# Reshaping a nanobody against a bacterial dehydratase

Our target is a putative pterin-4-alpha-carbinolamine dehydratase from bacteria. The site we are looking at combines a helix with a neighbouring loop and strand, and the binder is a nanobody of 112 residues. Every structure here, and every effect on binding, comes from computation rather than experiment.

The target sequence: MKRLSERAFEKLNNASKALKNNEVLEYLHQLDNWIIAKEGETSQLHKSYKFKNFIEALEFTNRIGAIAEEYNHHPAILTEWGKVEVRWWTHSVGGLHLNDFIMAEKSDGLLR

The starting nanobody: EVQLVESGGGLVQAGGSLRLSCVASGITERALIMAWYRQPPGNERDWVATIFEEDTLSADSVKGRFTVSRDNAKNTLYLQMNSLEPEDTATYYCWDQERQIWGQGTLVTVSS

Modelled complex:
Amino acid sequence: MKRLSERAFEKLNNASKALKNNEVLEYLHQLDNWIIAKEGETSQLHKSYKFKNFIEALEFTNRIGAIAEEYNHHPAILTEWGKVEVRWWTHSVGGLHLNDFIMAEKSDGLLR
Amino acid sequence: EVQLVESGGGLVQAGGSLRLSCVASGITERALIMAWYRQPPGNERDWVATIFEEDTLSADSVKGRFTVSRDNAKNTLYLQMNSLEPEDTATYYCWDQERQIWGQGTLVTVSS
Repeated sequence: MKRLSERAFEKLNNASKALKNNEVLEYLHQLDNWIIAKEGETSQLHKSYKFKNFIEALEFTNRIGAIAEEYNHHPAILTEWGKVEVRWWTHSVGGLHLNDFIMAEKSDGLLR
Repeated sequence: EVQLVESGGGLVQAGGSLRLSCVASGITERALIMAWYRQPPGNERDWVATIFEEDTLSADSVKGRFTVSRDNAKNTLYLQMNSLEPEDTATYYCWDQERQIWGQGTLVTVSS
């Protein structure tokens, strides 16, 4: 399995499929403190980030939004005082795709 | 409150086998992903094996010798360890990925 840092964001098409569980596990192992949780029947990548206050949380939210627009791949974001929760998944495959793991890694990179 | 309690550790000679158990209590929903980690004396905690639903992934160092499994009716995760080597000496920890909680650990000592 190649490292996430070596993978390019993929264009989705009708043949694109959700990752198999073993692929999910291998990519998940490369991430820092991301979890897999289900929303209904859909598996999603989820991470909660902590911040000092609301303004810092909102700034991070906007940075996530910027990479979402750049890659035309959009997460769910919940912004609260001192906390931002981010969820990535690929709607067209009904679950997790390599792109979601790439975006999770990029999300963490925004704090460096 | 969910708690994880490991058991089954002990002293075993090289080439021997042990089966570790991790019982989850206080659980209302089964964890989607669970894992075993180990911490050799004086070293960092290393990943050993993960189970996601019925699919598993193991570290190269234990592949073919260790098998992770679980019994959902008993809320118990297992690690079957065969062909043990002195390098397998460590405290073994159970990990609930979604809840990000650890058990207390169980010590395995492999003598030559």

Residues are numbered sequentially along each chain, not by an antibody scheme. At the start, the binder's CDR2 lies against the target helix at Asn21, Val24, Leu25 and Glu26, while framework Trp47 meets the target's His29. CDR1 and CDR3 reach the target strand around Ile35 and Ile36. Each mutant is built on, and compared with, the best design so far, which we call the working design.

## The edges of the site and the helix face

We begin with E53Q/Q100Y, which comes out behind in the prediction. In CDR2, Gln53 keeps the hydrogen bond to the target's Asn21 but, being neutral, loses the salt bridge to Lys38. In CDR3, Tyr100 rests on the target's Ile35, as glutamine did. Binder residues Ile33 and Gln97 also lose contacts, so we cannot simply blame the charge.

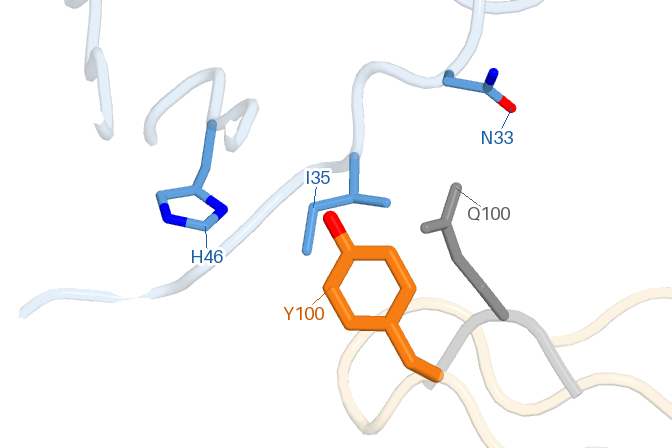
Q100Y near the target's Asn33, Ile35 and His46, with the old side chain gray, the new one orange and target residues blue. Here and below, any dashes link polar atoms that lie close in one sampled model; the description keeps to bonds found in a majority of the models.

F52K/E53L/E98D brings a large predicted loss, and the binder can no longer be placed reliably. Phe52 had covered the target's Asn21, Val24 and Leu25, a mostly greasy patch that probably suits lysine poorly. Glu53's polar contacts go too, while Glu98 in CDR3 had only brushed the strand.

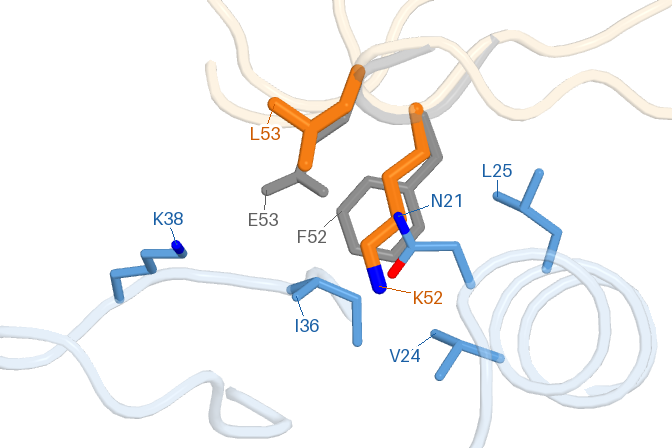
F52K/E53L laid onto the earlier pose, beside the target's Asn21, Val24, Leu25, Ile36 and Lys38.

I33F/F52G/L57T is expected to reduce affinity sharply, again without a trustworthy pose. All three original side chains touch the target's Leu25. Glycine and threonine plausibly strip away much of that cover, and a bulkier residue in CDR1 does not rescue it.

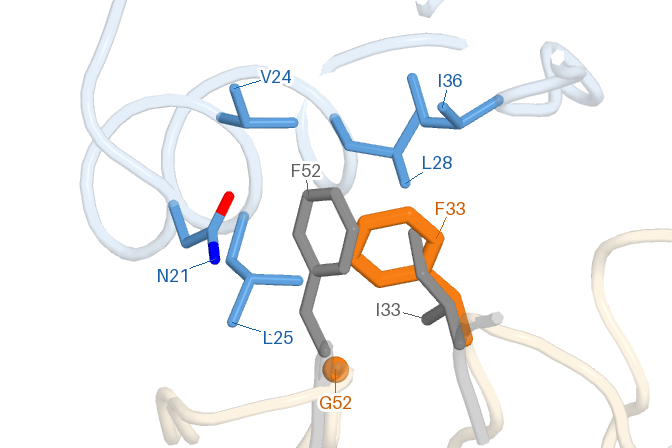
I33F/F52G with the target's Asn21, Val24, Leu25, Leu28 and Ile36.

With L32I/L57I, we see a predicted loss. Ile57 retains leucine's contacts with the target's Leu25 and Glu26, but Ile32 in CDR1 keeps only Lys38 and lets go of Ile36. The binder's Gln97 also loses its bond to the Trp34 backbone. Branching closer to the main chain may change the fit even when size stays constant.

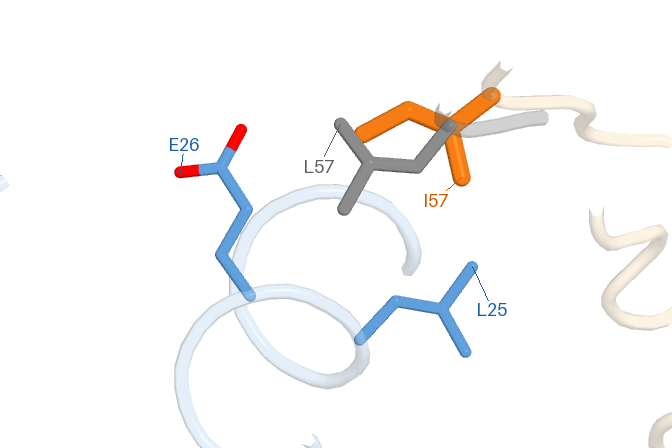
L57I against the target's Leu25 and Glu26.

D55A/Q100R comes out ahead in the prediction and becomes the working design. Ala55 gives up aspartate's hydrogen bond to the target's Asn21 and nestles against both Asn21 and Asn22. Arg100 only grazes Ile35, and binder residues Ile33 and Gln97 each shed a contact. Shielding a carboxylate from water is costly, so removing one may help, but neither mutation is tested alone.

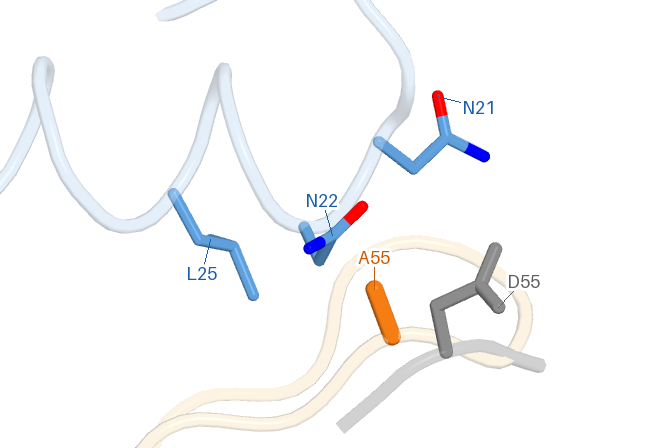
D55A beside the target's Asn21, Asn22 and Leu25.

## CDR2 on the helix, CDR3 on the strand

E53L/Q97H leaves the predicted affinity about level, and we keep the working design. By now Glu53 scarcely reaches the target, so leucine has little to disrupt. His97 still touches the target's Ile35 but moves its backbone hydrogen bond from Ile36 to Trp34. New contacts from the binder's Ile33, Phe52 and Glu54 bring no net benefit.

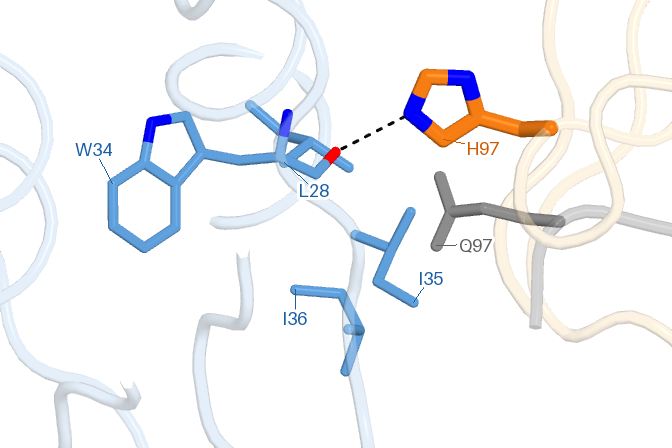
Q97H among the target's Leu28, Trp34, Ile35 and Ile36.

F52D/A55L/L57Y falls far behind in the prediction, with no dependable pose. It replaces the ring over the target's Val24 and Leu25 with a charge and enlarges two other residues facing the helix. Lost packing and crowding could both contribute.

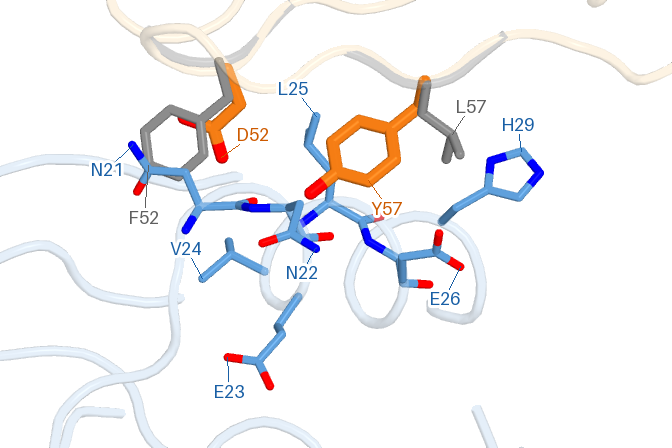
L57Y/F52D laid onto the earlier pose, along the target helix from Asn21 to Glu26 and at His29.

For L57W/E98R, the predicted loss is large. Leu57 spanned the target's Leu25, Glu26 and His29; tryptophan instead sits on Asn21, Asn22 and Leu25, and the binder's Ala55 loses Asn22. Arg98 hardly meets the strand. The big ring may be displacing its neighbour, and a restored salt bridge from Glu53 to the target's Lys38 does not compensate.

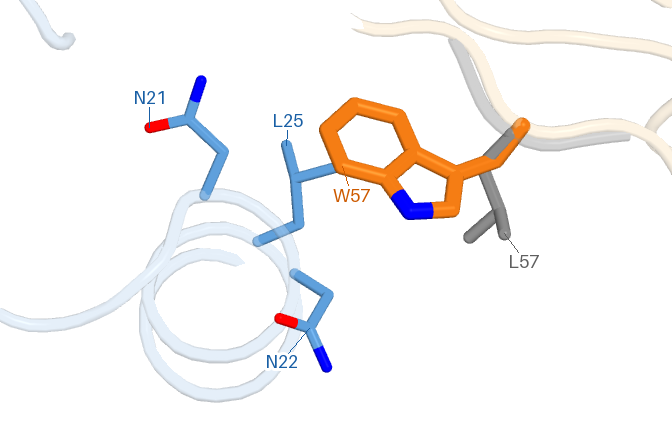
L57W near the target's Asn21, Asn22 and Leu25, with the old binder laid onto the new pose.

F52H/E98N is expected to reduce affinity. His52 holds the target's Asn21 and Leu25 but misses Val24. Meanwhile, the binder's Asn98, Gln97 and Arg100 gain hydrogen bonds to Ile36, Trp34 and Asn33, respectively. Those bonds apparently cannot offset a smaller, more polar ring on the helix.

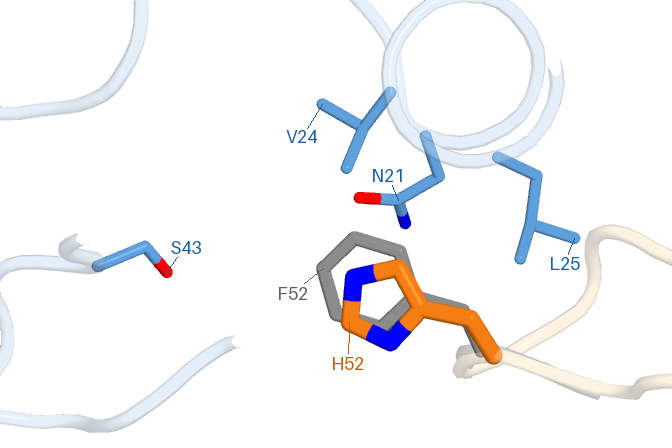
F52H with the target's Asn21, Val24, Leu25 and Ser43.

F52T/E53P gives a steep predicted loss and no convincing pose. Threonine is probably too short to cover the target's Val24 and Leu25, and proline may distort CDR2.

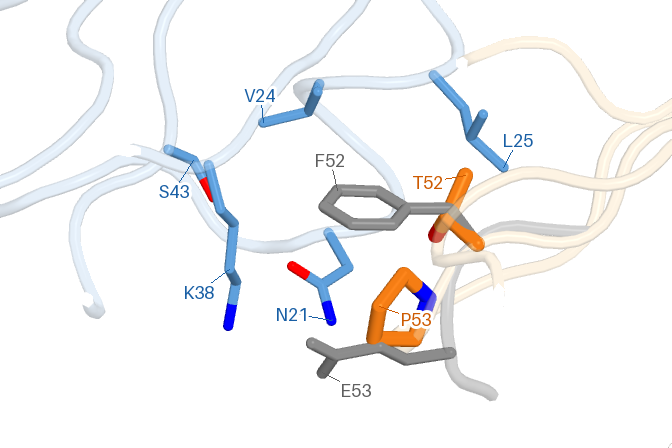
F52T/E53P laid onto the earlier pose, near the target's Asn21, Val24, Leu25, Lys38 and Ser43.

A55D/Q97N comes out well behind in the prediction. Asp55 recovers its hydrogen bond to the target's Asn21 and loses Asn22, while the shorter Asn97 keeps glutamine's contacts with Ile35 and Ile36. The result fits a preference for alanine at 55, though the contacts do not explain its size.

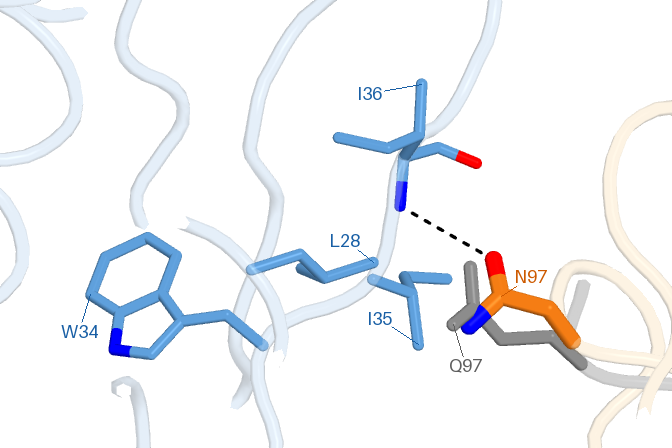
Q97N beside the target's Leu28, Trp34, Ile35 and Ile36.

F52Y/E53L/Q97H yields a predicted gain and takes over as the working design. Tyr52 keeps the target's Asn21, Val24 and Leu25 and also reaches Ile36. Leu53 stays marginal, His97 bonds to the Trp34 backbone, and the binder's Glu54 engages Asn21. Since E53L/Q97H alone was neutral, we can credit tyrosine in this background. Its extra length may help it span helix and strand, although phenylalanine also reached Ile36 in that earlier mutant.

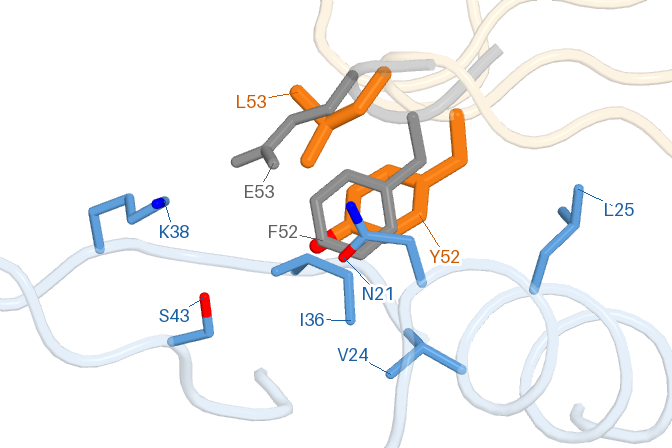
F52Y/E53L with the target's Asn21, Val24, Leu25, Ile36, Lys38 and Ser43.

Y52H/L57I is expected to reduce affinity greatly, and the pose becomes uncertain. Both positions had covered the target's Leu25. Each substitution has already appeared in a losing mutant, and together they may loosen the hold on the helix too much.

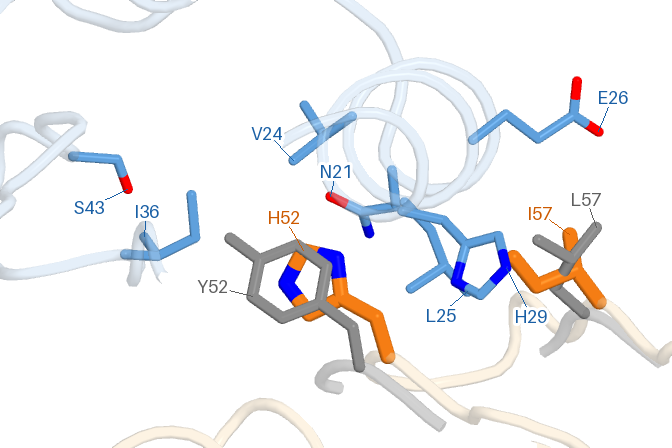
Y52H/L57I near the target's Asn21, Val24, Leu25, Glu26, His29, Ile36 and Ser43.

## The loop, the strand and the helix rim

H97L/R100Q comes out behind in the prediction. Leu97 trades the hydrogen bond to the target's Trp34 backbone for packing on Ile35. Gln100 drops the bond that arginine makes to the target's Asn33 in the working design. With two polar links gone and several neighbouring contacts lost, we cannot single out a cause.

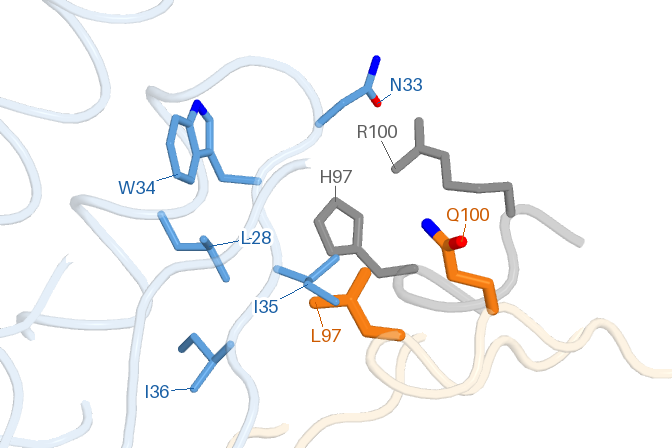
H97L/R100Q around the target's Leu28, Asn33, Trp34, Ile35 and Ile36.

L53W/R100Y also produces a predicted loss. Trp53 makes fuller contact with the target's Asn21, and Tyr100 bonds to the Asn33 backbone, but the binder's Glu98 slips off Ile35. Arginine's flexibility may suit this polar loop better than a rigid ring.

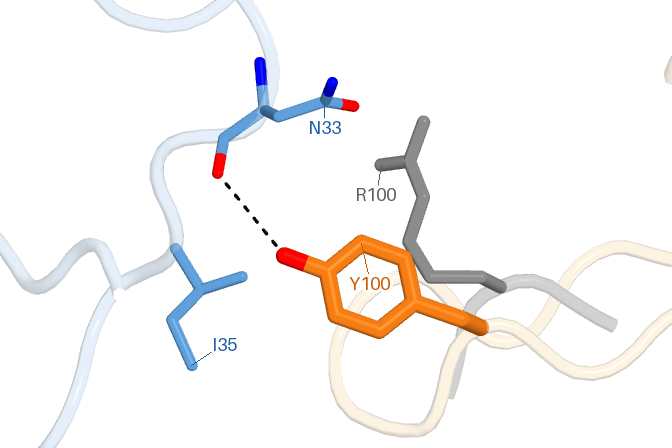
R100Y beside the target's Asn33 and Ile35.

For E54G/A55P, we find a large predicted loss and no reliable pose. Glycine removes Glu54's hydrogen bond and packing with the target's Asn21. Placing it next to proline may also reshape the turn that faces Asn21 and Asn22.

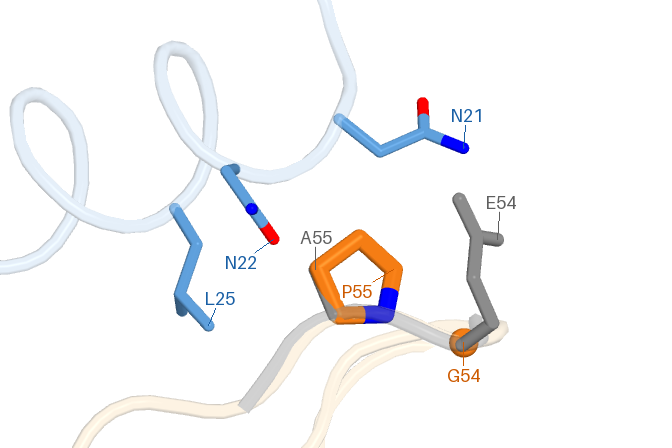
A55P/E54G laid onto the earlier pose, by the target's Asn21, Asn22 and Leu25.

L53D/H97Q/R100Q is expected to reduce affinity. Asp53 remains at the fringe, with no salt bridge to the target's Lys38. Gln97 returns to Ile35 and the Ile36 backbone, while Gln100 forfeits the bond to Asn33. The binder's Tyr52 also loses Ile36, and Glu54 loses its bond to Asn21, so the cost may be spread across the interface.

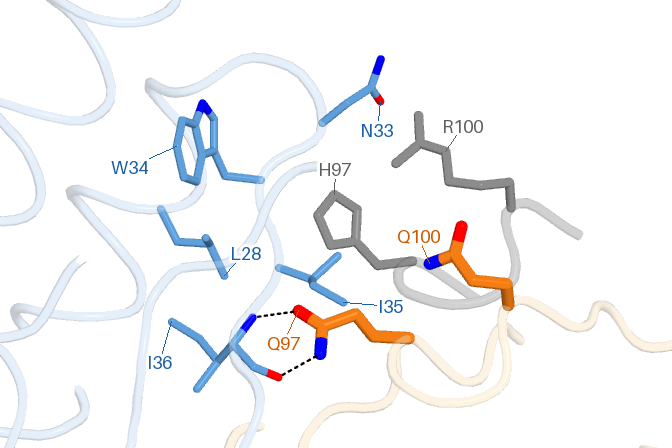
H97Q/R100Q with the target's Leu28, Asn33, Trp34, Ile35 and Ile36.

I33T/H97M comes out ahead in the prediction and becomes the working design. In CDR1, Thr33 gives up isoleucine's contact with the target's Leu28 and makes no lasting replacement, while the binder's Leu32 gains Ala37. Met97 exchanges the Trp34 backbone bond for packing on Ile35. Leucine made that same exchange in a losing mutant, so methionine's flexibility, the retained Arg100 or the CDR1 mutation could make the difference.

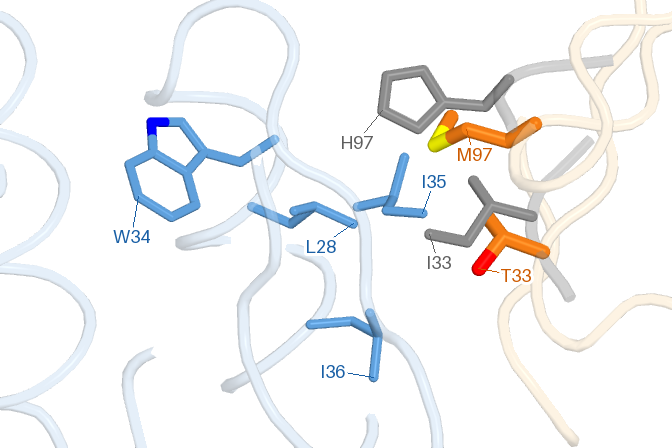
H97M/I33T near the target's Leu28, Trp34, Ile35 and Ile36.

## The whole interface

That mutant is our best overall. It carries I33T/F52Y/E53L/D55A/Q97M/Q100R, has a confidently modelled interface, and comes out far ahead of the start in the prediction.

The final nanobody: EVQLVESGGGLVQAGGSLRLSCVASGITERALTMAWYRQPPGNERDWVATIYLEATLSADSVKGRFTVSRDNAKNTLYLQMNSLEPEDTATYYCWDMERRIWGQGTLVTVSS

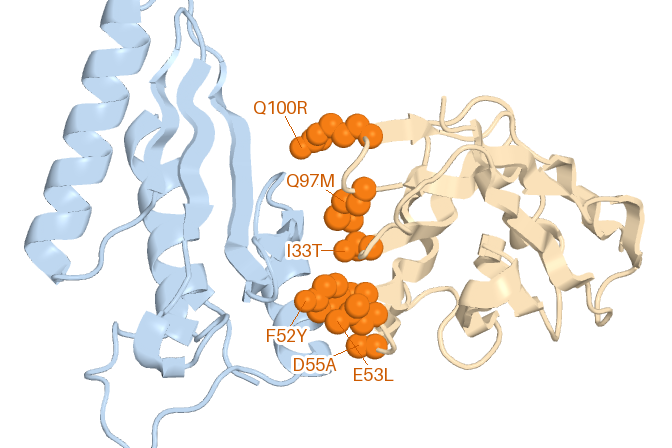
The final complex, with the target pale blue, the binder pale orange and side chains that differ from the start as orange spheres.

So what does this target want? The predictions favor hydrophobic cover over its Val24 and Leu25, supplied by a large aromatic at binder position 52, preferably tyrosine, with Leu57 alongside. Trp47 and Thr50 support these at the target's His29. At the helix rim, the favored arrangement has Glu54 bonding to the target's Asn21 and a small alanine at 55.

Along the target strand, the predictions favor Leu32 across Ile36, Ala37 and Lys38, with Met97 and Glu98 against Ile35. Arg100 reaches the target's Asn33, and every mutant that replaces it falls behind. The starting salt bridge from position 53 appears dispensable.

The predictions argue against small or charged residues, or histidine, at 52, against bulky or beta-branched replacements at 57, and against proline in CDR2. Most of these were tested in combination, so they remain inferences. Across the series, keeping the helix well covered seems to matter more than adding hydrogen bonds.